# Side-chain swaps in a nanobody against a BrnT family toxin

Target, a BrnT family toxin: MKEIIFEWDENKNQLNKVKHRIDFEEAKTVFYDDDAILFDDPDHSLEEERFLILGITEHDKLCIVSHCYRGEDNIIRIISARKATKNETKTYIRFAGGGRL

Starting nanobody binder, numbered sequentially along the chain: QVQLQESGGGLVQAGESLRLSCAASGGTSSNAVMGWFRQAPGKEREFVASIKRGRGPTYAMDFVKGRFTISRDNSKNTLYLQMNSLKPEDTAVYYCAAVGVDTVDGDNELTEYWGQGTQVTVSS

Structure prediction before any mutation:
Amino acid sequence: MKEIIFEWDENKNQLNKVKHRIDFEEAKTVFYDDDAILFDDPDHSLEEERFLILGITEHDKLCIVSHCYRGEDNIIRIISARKATKNETKTYIRFAGGGRL
Amino acid sequence: QVQLQESGGGLVQAGESLRLSCAASGGTSSNAVMGWFRQAPGKEREFVASIKRGRGPTYAMDFVKGRFTISRDNSKNTLYLQMNSLKPEDTAVYYCAAVGVDTVDGDNELTEYWGQGTQVTVSS
């Protein structure tokens, strides 16, 4: 089984850091949140299957991370990251993560 | 739009079992997480258990651990709650819920979908 590898476009990382105050190094830590919720992203999946993951980073921020898979699904390419909205936070708490927030 | 339809509720004696079902239909963004909630008369709705479509743990509240088991059959797009060793305090309307993604004005938005509920009544 291949190890999980994260990658991203560094220019997009810098833009995301300015726009959303989250860099992709922090965003990748959401993938280790056992309570995280993974969604298909059908609007962006026509040319490349994209996904959204809602979870808590290592710095206790609840984030939505847009990503896709490459290789034999062992490479996670991070596309963007943002903080969860108030409604998204309520959903996370209600269905999975109430004790950690 | 996702539509949820619960079934399997009814009147049972304490100590007996029931299995609730929730059929999901509609929507293309799939039911990334589904769960059961319940509301007893005069009380707020409370979380019972949830299960993610993919990998990851299931969740259940302490008051039901060991007695209730949540599962899903993705080929039938159906969620189940097996309720064993039922107690009168389990009496409630049980609701199925699911979370999906909708796009509004080009932005992704998480949406909760709820069923109409099924009554479970446990007599002494």

All structures and binding effects below are model predictions, and experiments could show something different.

## Step 1

Q: Binder L110, in CDR3, rests against target F39 and E88. What does L110I do?

A: Computed binding goes up, and this becomes the baseline. I110 keeps both contacts, reaches target I64 and makes a backbone hydrogen bond to E88. Isoleucine's branching probably suits this largely hydrophobic patch better.

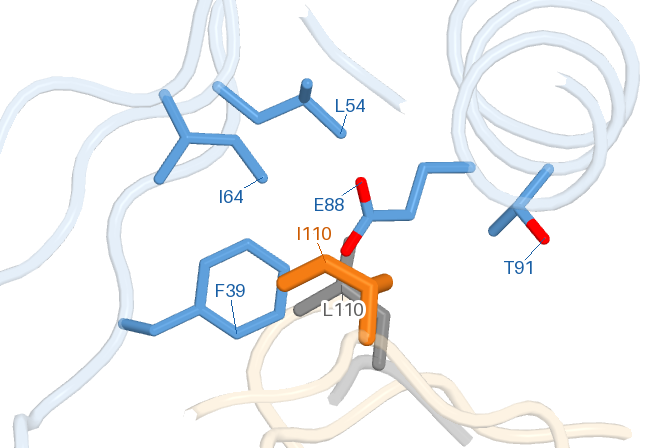
L110I near target F39, I64 and E88, with the old side chain gray, the new one orange and target residues blue. The close-ups each come from a single predicted structure, whose polar contacts are dashed; only those that persist from model to model count as bonds in the text.

## Step 2

Q: Binder G100, in CDR3, grazes target F39. How does G100S fare?

A: Computed binding goes down, so the baseline stays. S100 has no lasting target contact, and binder I110 loses its backbone hydrogen bond to target E88. A polar side chain here may disturb the loop.

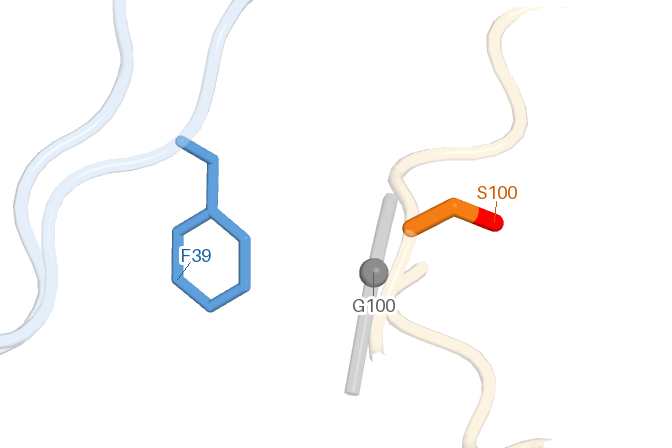
G100S beside target F39.

## Step 3

Q: Binder A32 (CDR1) lies against target F39, while E109 (CDR3) brushes target E88. What follows from A32G with E109H?

A: Computed binding goes up, and both swaps are kept. G32 only skims target I37, L38 and F39, and H109 still brushes E88. Binder K52 gains packing against target D35, while binder N108 loses its hydrogen bond to target D41. These contacts do not clearly explain the gain.

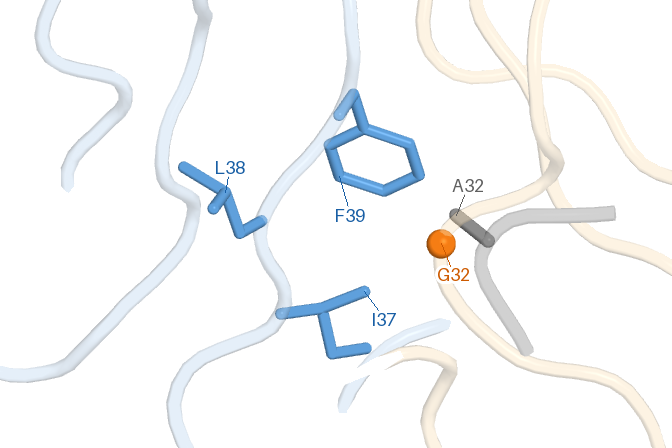
A32G next to target I37, L38 and F39.

## Step 4

Q: In the binder's CDR1, S29 grazes target D40 and P42, and S30 grazes D40. In CDR2, K52 hydrogen-bonds to the backbone of target D34, D35 and A36, and Y59 meets target G97. What happens with S29R, S30V, K52E and Y59F?

A: Computed binding goes down sharply, and the baseline stands. E52 only brushes target A36 and I37, and the other new residues hold no contact. Glutamate cannot donate lysine's hydrogen bonds and may be repelled by this acidic stretch, though its effect is not isolated.

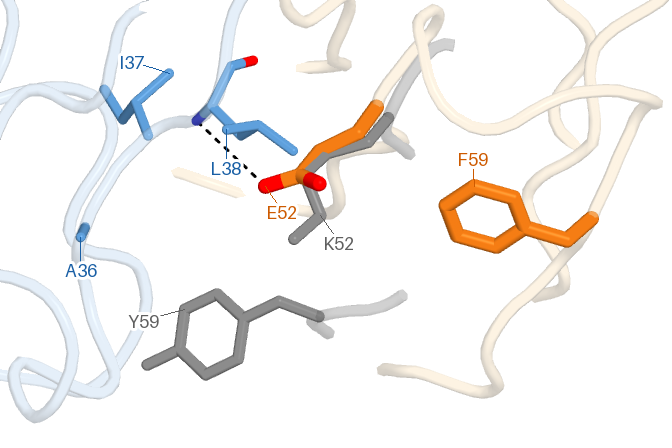
K52E and Y59F with target A36, I37 and L38, the old binder overlaid on the new pose.

## Step 5

Q: Binder G32 skims target I37 through F39, neighboring V33 packs against target I37 and F95, and T103 (CDR3) grazes target P42 and D43. What do G32S, V33A and T103V do?

A: Computed binding goes down, so none is kept. S32 hydrogen-bonds to the backbone of target L38 and V103 meets target D43, but A33 hardly reaches its partners. The pose shifts, and binder K52 loses its bonds to target D34 and A36. These losses may outweigh the gains.

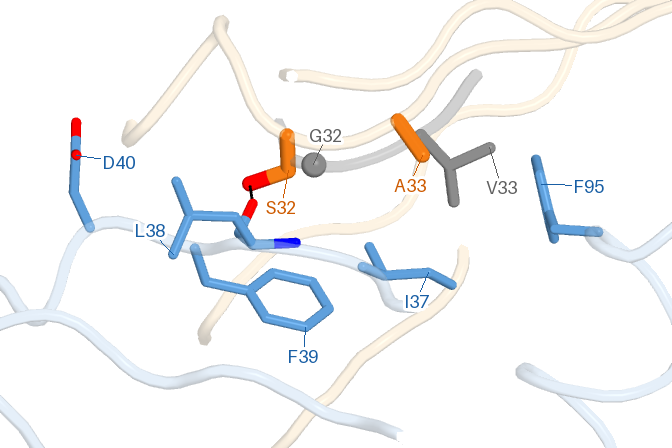
G32S and V33A with target I37, L38, F39 and F95.

## Step 6

Q: Binder S29 grazes target D40 and P42, and Y59 meets target G97. In CDR3, A97 contacts target F95, and V101 contacts target F39, P42 and L52. How do S29D, Y59L, A97V and V101I fare?

A: The set is dropped because computed binding goes down. V97 still meets target F95, but I101 loses target P42 and L59 loses target G97. Binder S50 and E112 also lose contacts with F95, hinting that extra bulk disturbs the fit around that ring.

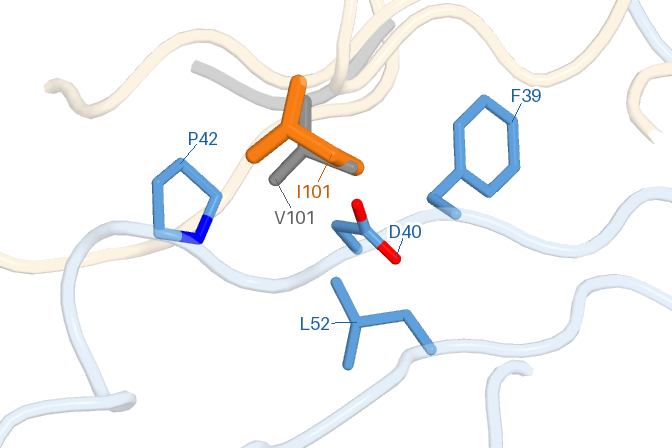
V101I among target F39, P42 and L52.

## Step 7

Q: Binder R53 (CDR2) forms a salt bridge with target D40, and V99 (CDR3) sits against target F39, T91 and F95. What comes of R53V with V99I?

A: Computed binding goes down, leaving the baseline as it was. I99 keeps the same partners, while V53 has none. Although binder N31 and G32 gain contacts, the lost salt bridge or crowding at position 99 may cost more.

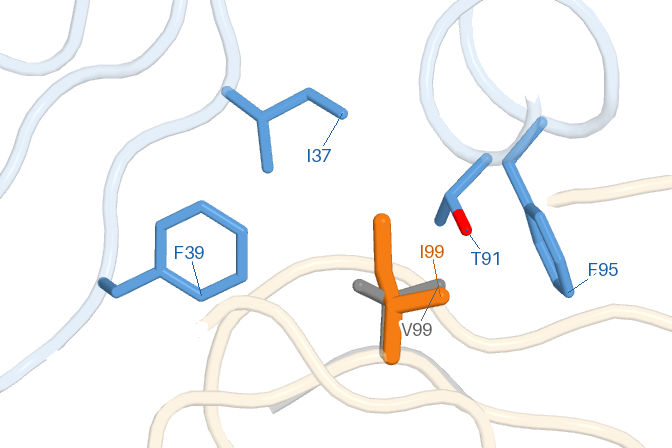
V99I among target F39, T91 and F95.

## Step 8

Q: Binder N31 (CDR1) has no stable contact, and P57 (CDR2) brushes target D34. Binder N108 (CDR3) meets target L52 and makes a backbone hydrogen bond to R82. What do N31I, P57K and N108P do?

A: Computed binding goes up, and all three enter the baseline. K57 bonds to the backbone of target D34 and forms a salt bridge with D35. P108 stays against target L52, and I31 grazes target F39. Charge pairing or a stiffer CDR3 could be responsible.

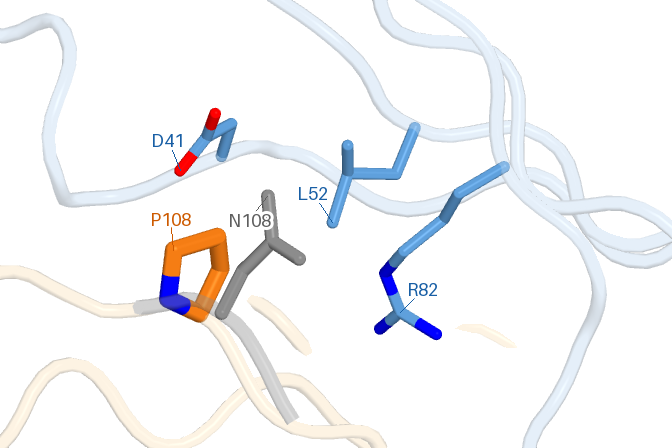
N108P near target D41, L52 and R82.

## Step 9

Q: In the binder's CDR1, I31 lightly touches target F39, G32 skims target I37 through F39, and G35 grazes target F95. Binder R53 pairs with target D40. What follows from I31H, G32H, G35S and R53H?

A: Computed binding goes down steeply, and the swaps are discarded. H32 packs along target L38 through D40 and hydrogen-bonds to D40, and S35 meets target F95, but H31 and H53 hold no contact. Binder S50 loses its hydrogen bond to F95, and binder K57 its salt bridge. The added bulk may displace useful polar contacts.

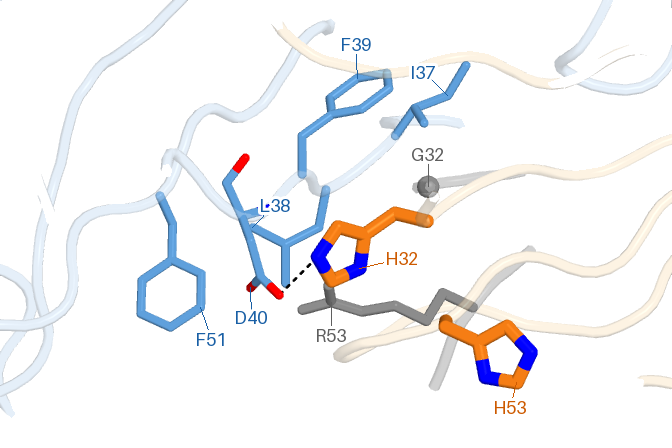
G32H and R53H with target L38, F39 and D40.

## Step 10

Q: In the binder's CDR3, V99 contacts target F39, T91 and F95, G100 grazes F39, and D102 has no regular partner. Binder E112 hydrogen-bonds to T91, lies against F95 and forms a salt bridge with target R94. How do V99A, G100A, D102V and E112D fare?

A: Computed binding goes up, making this the baseline. A99 retains target F39 and F95, and D112 retains target T91 and R94. A100 still grazes F39, and V102 stays free. Shorter side chains may fit better against the target helix, or removing a negative charge may help near acidic target residues.

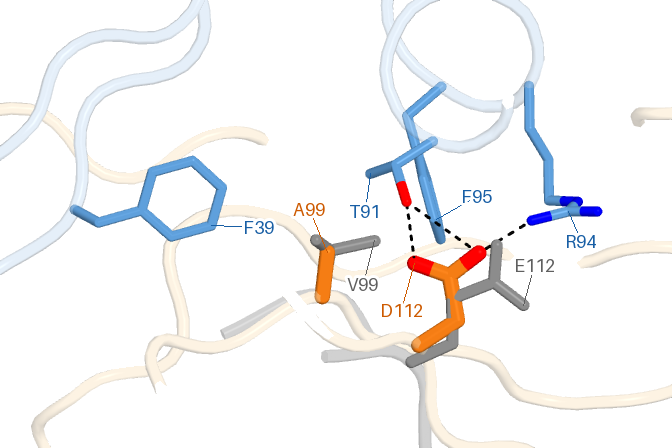
E112D and V99A with target F39, T91, R94 and F95.

## Step 11

Q: Binder V104 and T111, in CDR3, have no persistent target contact. What do V104I and T111S do?

A: Computed binding is about the same, and the baseline is retained. Neither new residue engages the target, which probably explains the indifference.

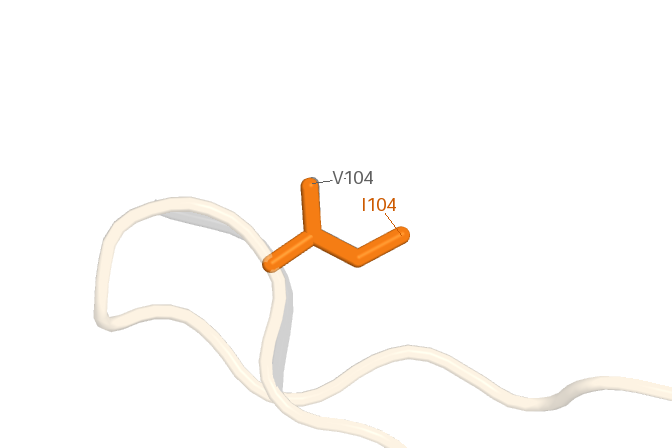
V104I, with no target residue near enough to draw.

## Step 12

Q: Binder G32 skims target I37 through F39, while R53 and G54 have no stable contact in this baseline. Binder R55 (CDR2) lies against target F51 and Y69 and forms a salt bridge with D73. What happens with G32T, R53Y, G54L and R55L?

A: Computed binding goes down by a wide margin, so nothing carries forward. L55 trades arginine's partners for target F31. Y53 meets target L38, L54 makes only glancing contacts, and T32 holds none. Losing arginine's charge and reach is a plausible contributor.

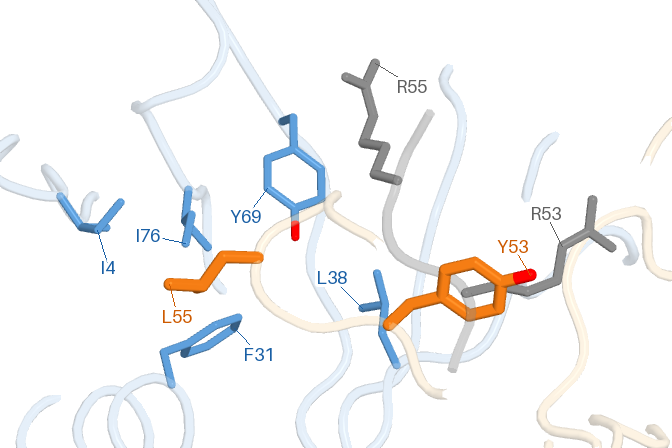
R55L and R53Y with target F31, L38 and Y69, the old binder overlaid on the new pose.

## Step 13

Q: Binder S29 grazes target D40 and P42. Binder A97 rests on target F95, A98 brushes that ring, and T103 hydrogen-bonds to target D43. What comes of S29F, A97Y, A98R and T103Q?

A: Computed binding goes down heavily, and the baseline holds. Y97 hydrogen-bonds to target T91 and R94, and Q103 to target D41, while F29 and R98 find no partner. Binder A99 loses its packing against F95, and binder S50 its hydrogen bond there, suggesting crowding around the ring.

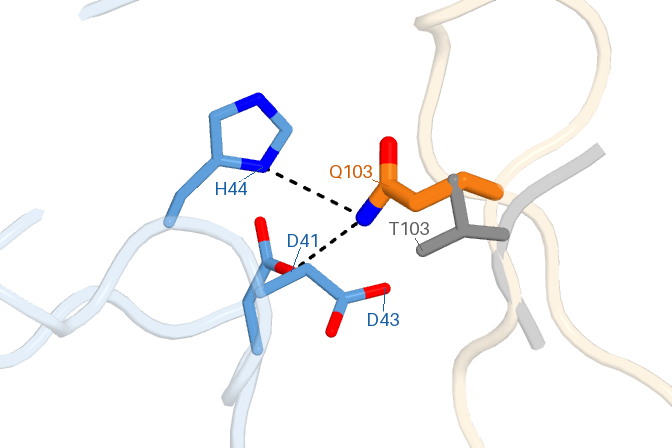
T103Q beside target D41, D43 and H44.

## Step 14

Q: Binder D107, in CDR3, has no lasting target contact. How does D107E fare?

A: Computed binding is essentially unchanged, and D107 stays. E107 merely brushes target H44, so the longer side chain, with the same charge, seems to add little.

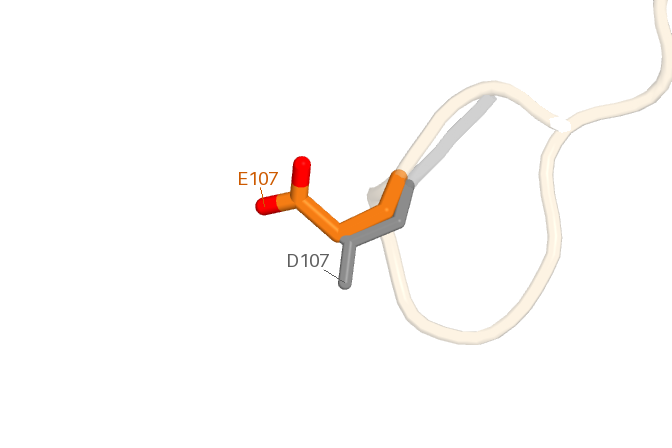
D107E, with no target residue close enough to show.

## Step 15

Q: Binder V33 packs against target I37 and F95. Binder P108 meets target H44 and L52, and its backbone bonds to R82. What do V33D and P108D do?

A: Computed binding goes down sharply, and both are dropped. D33 keeps its hydrophobic neighbors, where burying a charge is probably costly. D108 hydrogen-bonds to target H44 but sits close to target D41, which likely repels it.

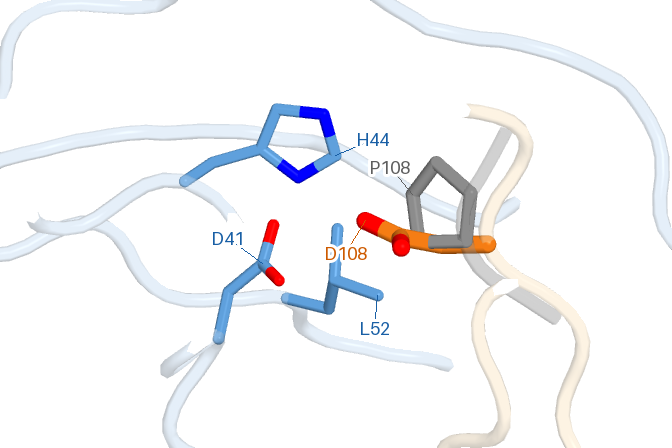
P108D near target D41, H44 and L52.

## Step 16

Q: Binder I31 grazes target F39, and V33 contacts target I37 and F95. Binder R55 engages target F51, Y69 and D73, and H109 brushes target R82, T85 and E88. What follows from I31R, V33Y, R55Y and H109R?

A: Computed binding goes down greatly, and the baseline stays. The pose shifts, with Y33 losing target I37 and Y55 losing all of arginine's partners. R31 gains a salt bridge with target D40, but R109 approaches the like charge of target R82. Lost contacts and repulsion may both contribute.

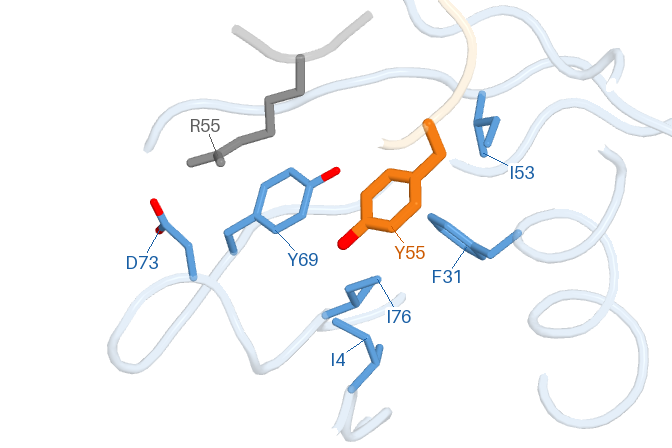
R55Y with target F31, Y69 and D73, the old binder overlaid on the new pose.

## What this target wants

The best design comes from step 10, with predicted binding far better than the start. It carries N31I, A32G, P57K, V99A, G100A, D102V, N108P, E109H, L110I and E112D.

Final sequence: QVQLQESGGGLVQAGESLRLSCAASGGTSSIGVMGWFRQAPGKEREFVASIKRGRGKTYAMDFVKGRFTISRDNSKNTLYLQMNSLKPEDTAVYYCAAAAVVTVDGDPHITDYWGQGTQVTVSS

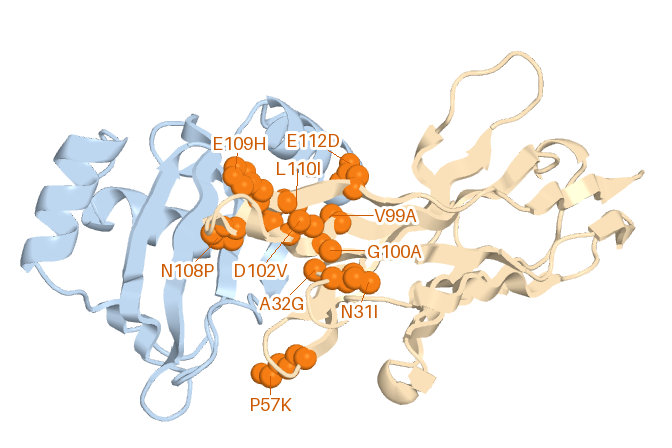
The final complex, with the target pale blue, the binder pale orange and changed side chains as orange spheres.

The predictions favor compact hydrophobic side chains around target F39 and F95: binder V33, A97, A99, V101 and I110. Of the retained swaps, only L110I shows its benefit in isolation. The binder's framework F37 and W114 rest against target R94, and binder P108 covers target H44 and L52.

Around this core, the predictions favor matched polar groups. Binder K52 bonds to the backbone of target D35 and A36, and S50 to that of target F95. Binder R55 pairs with target D73, T103 with target D43, and D112 with target T91 and R94.

They disfavor serine at binder position 100. Judging from combined swaps, they also disfavor added bulk at 32 and 97, replacing V33 or R55, and acidic residues at 33, 52 or 108. New contacts often fail to raise computed binding when existing ones are lost along the way.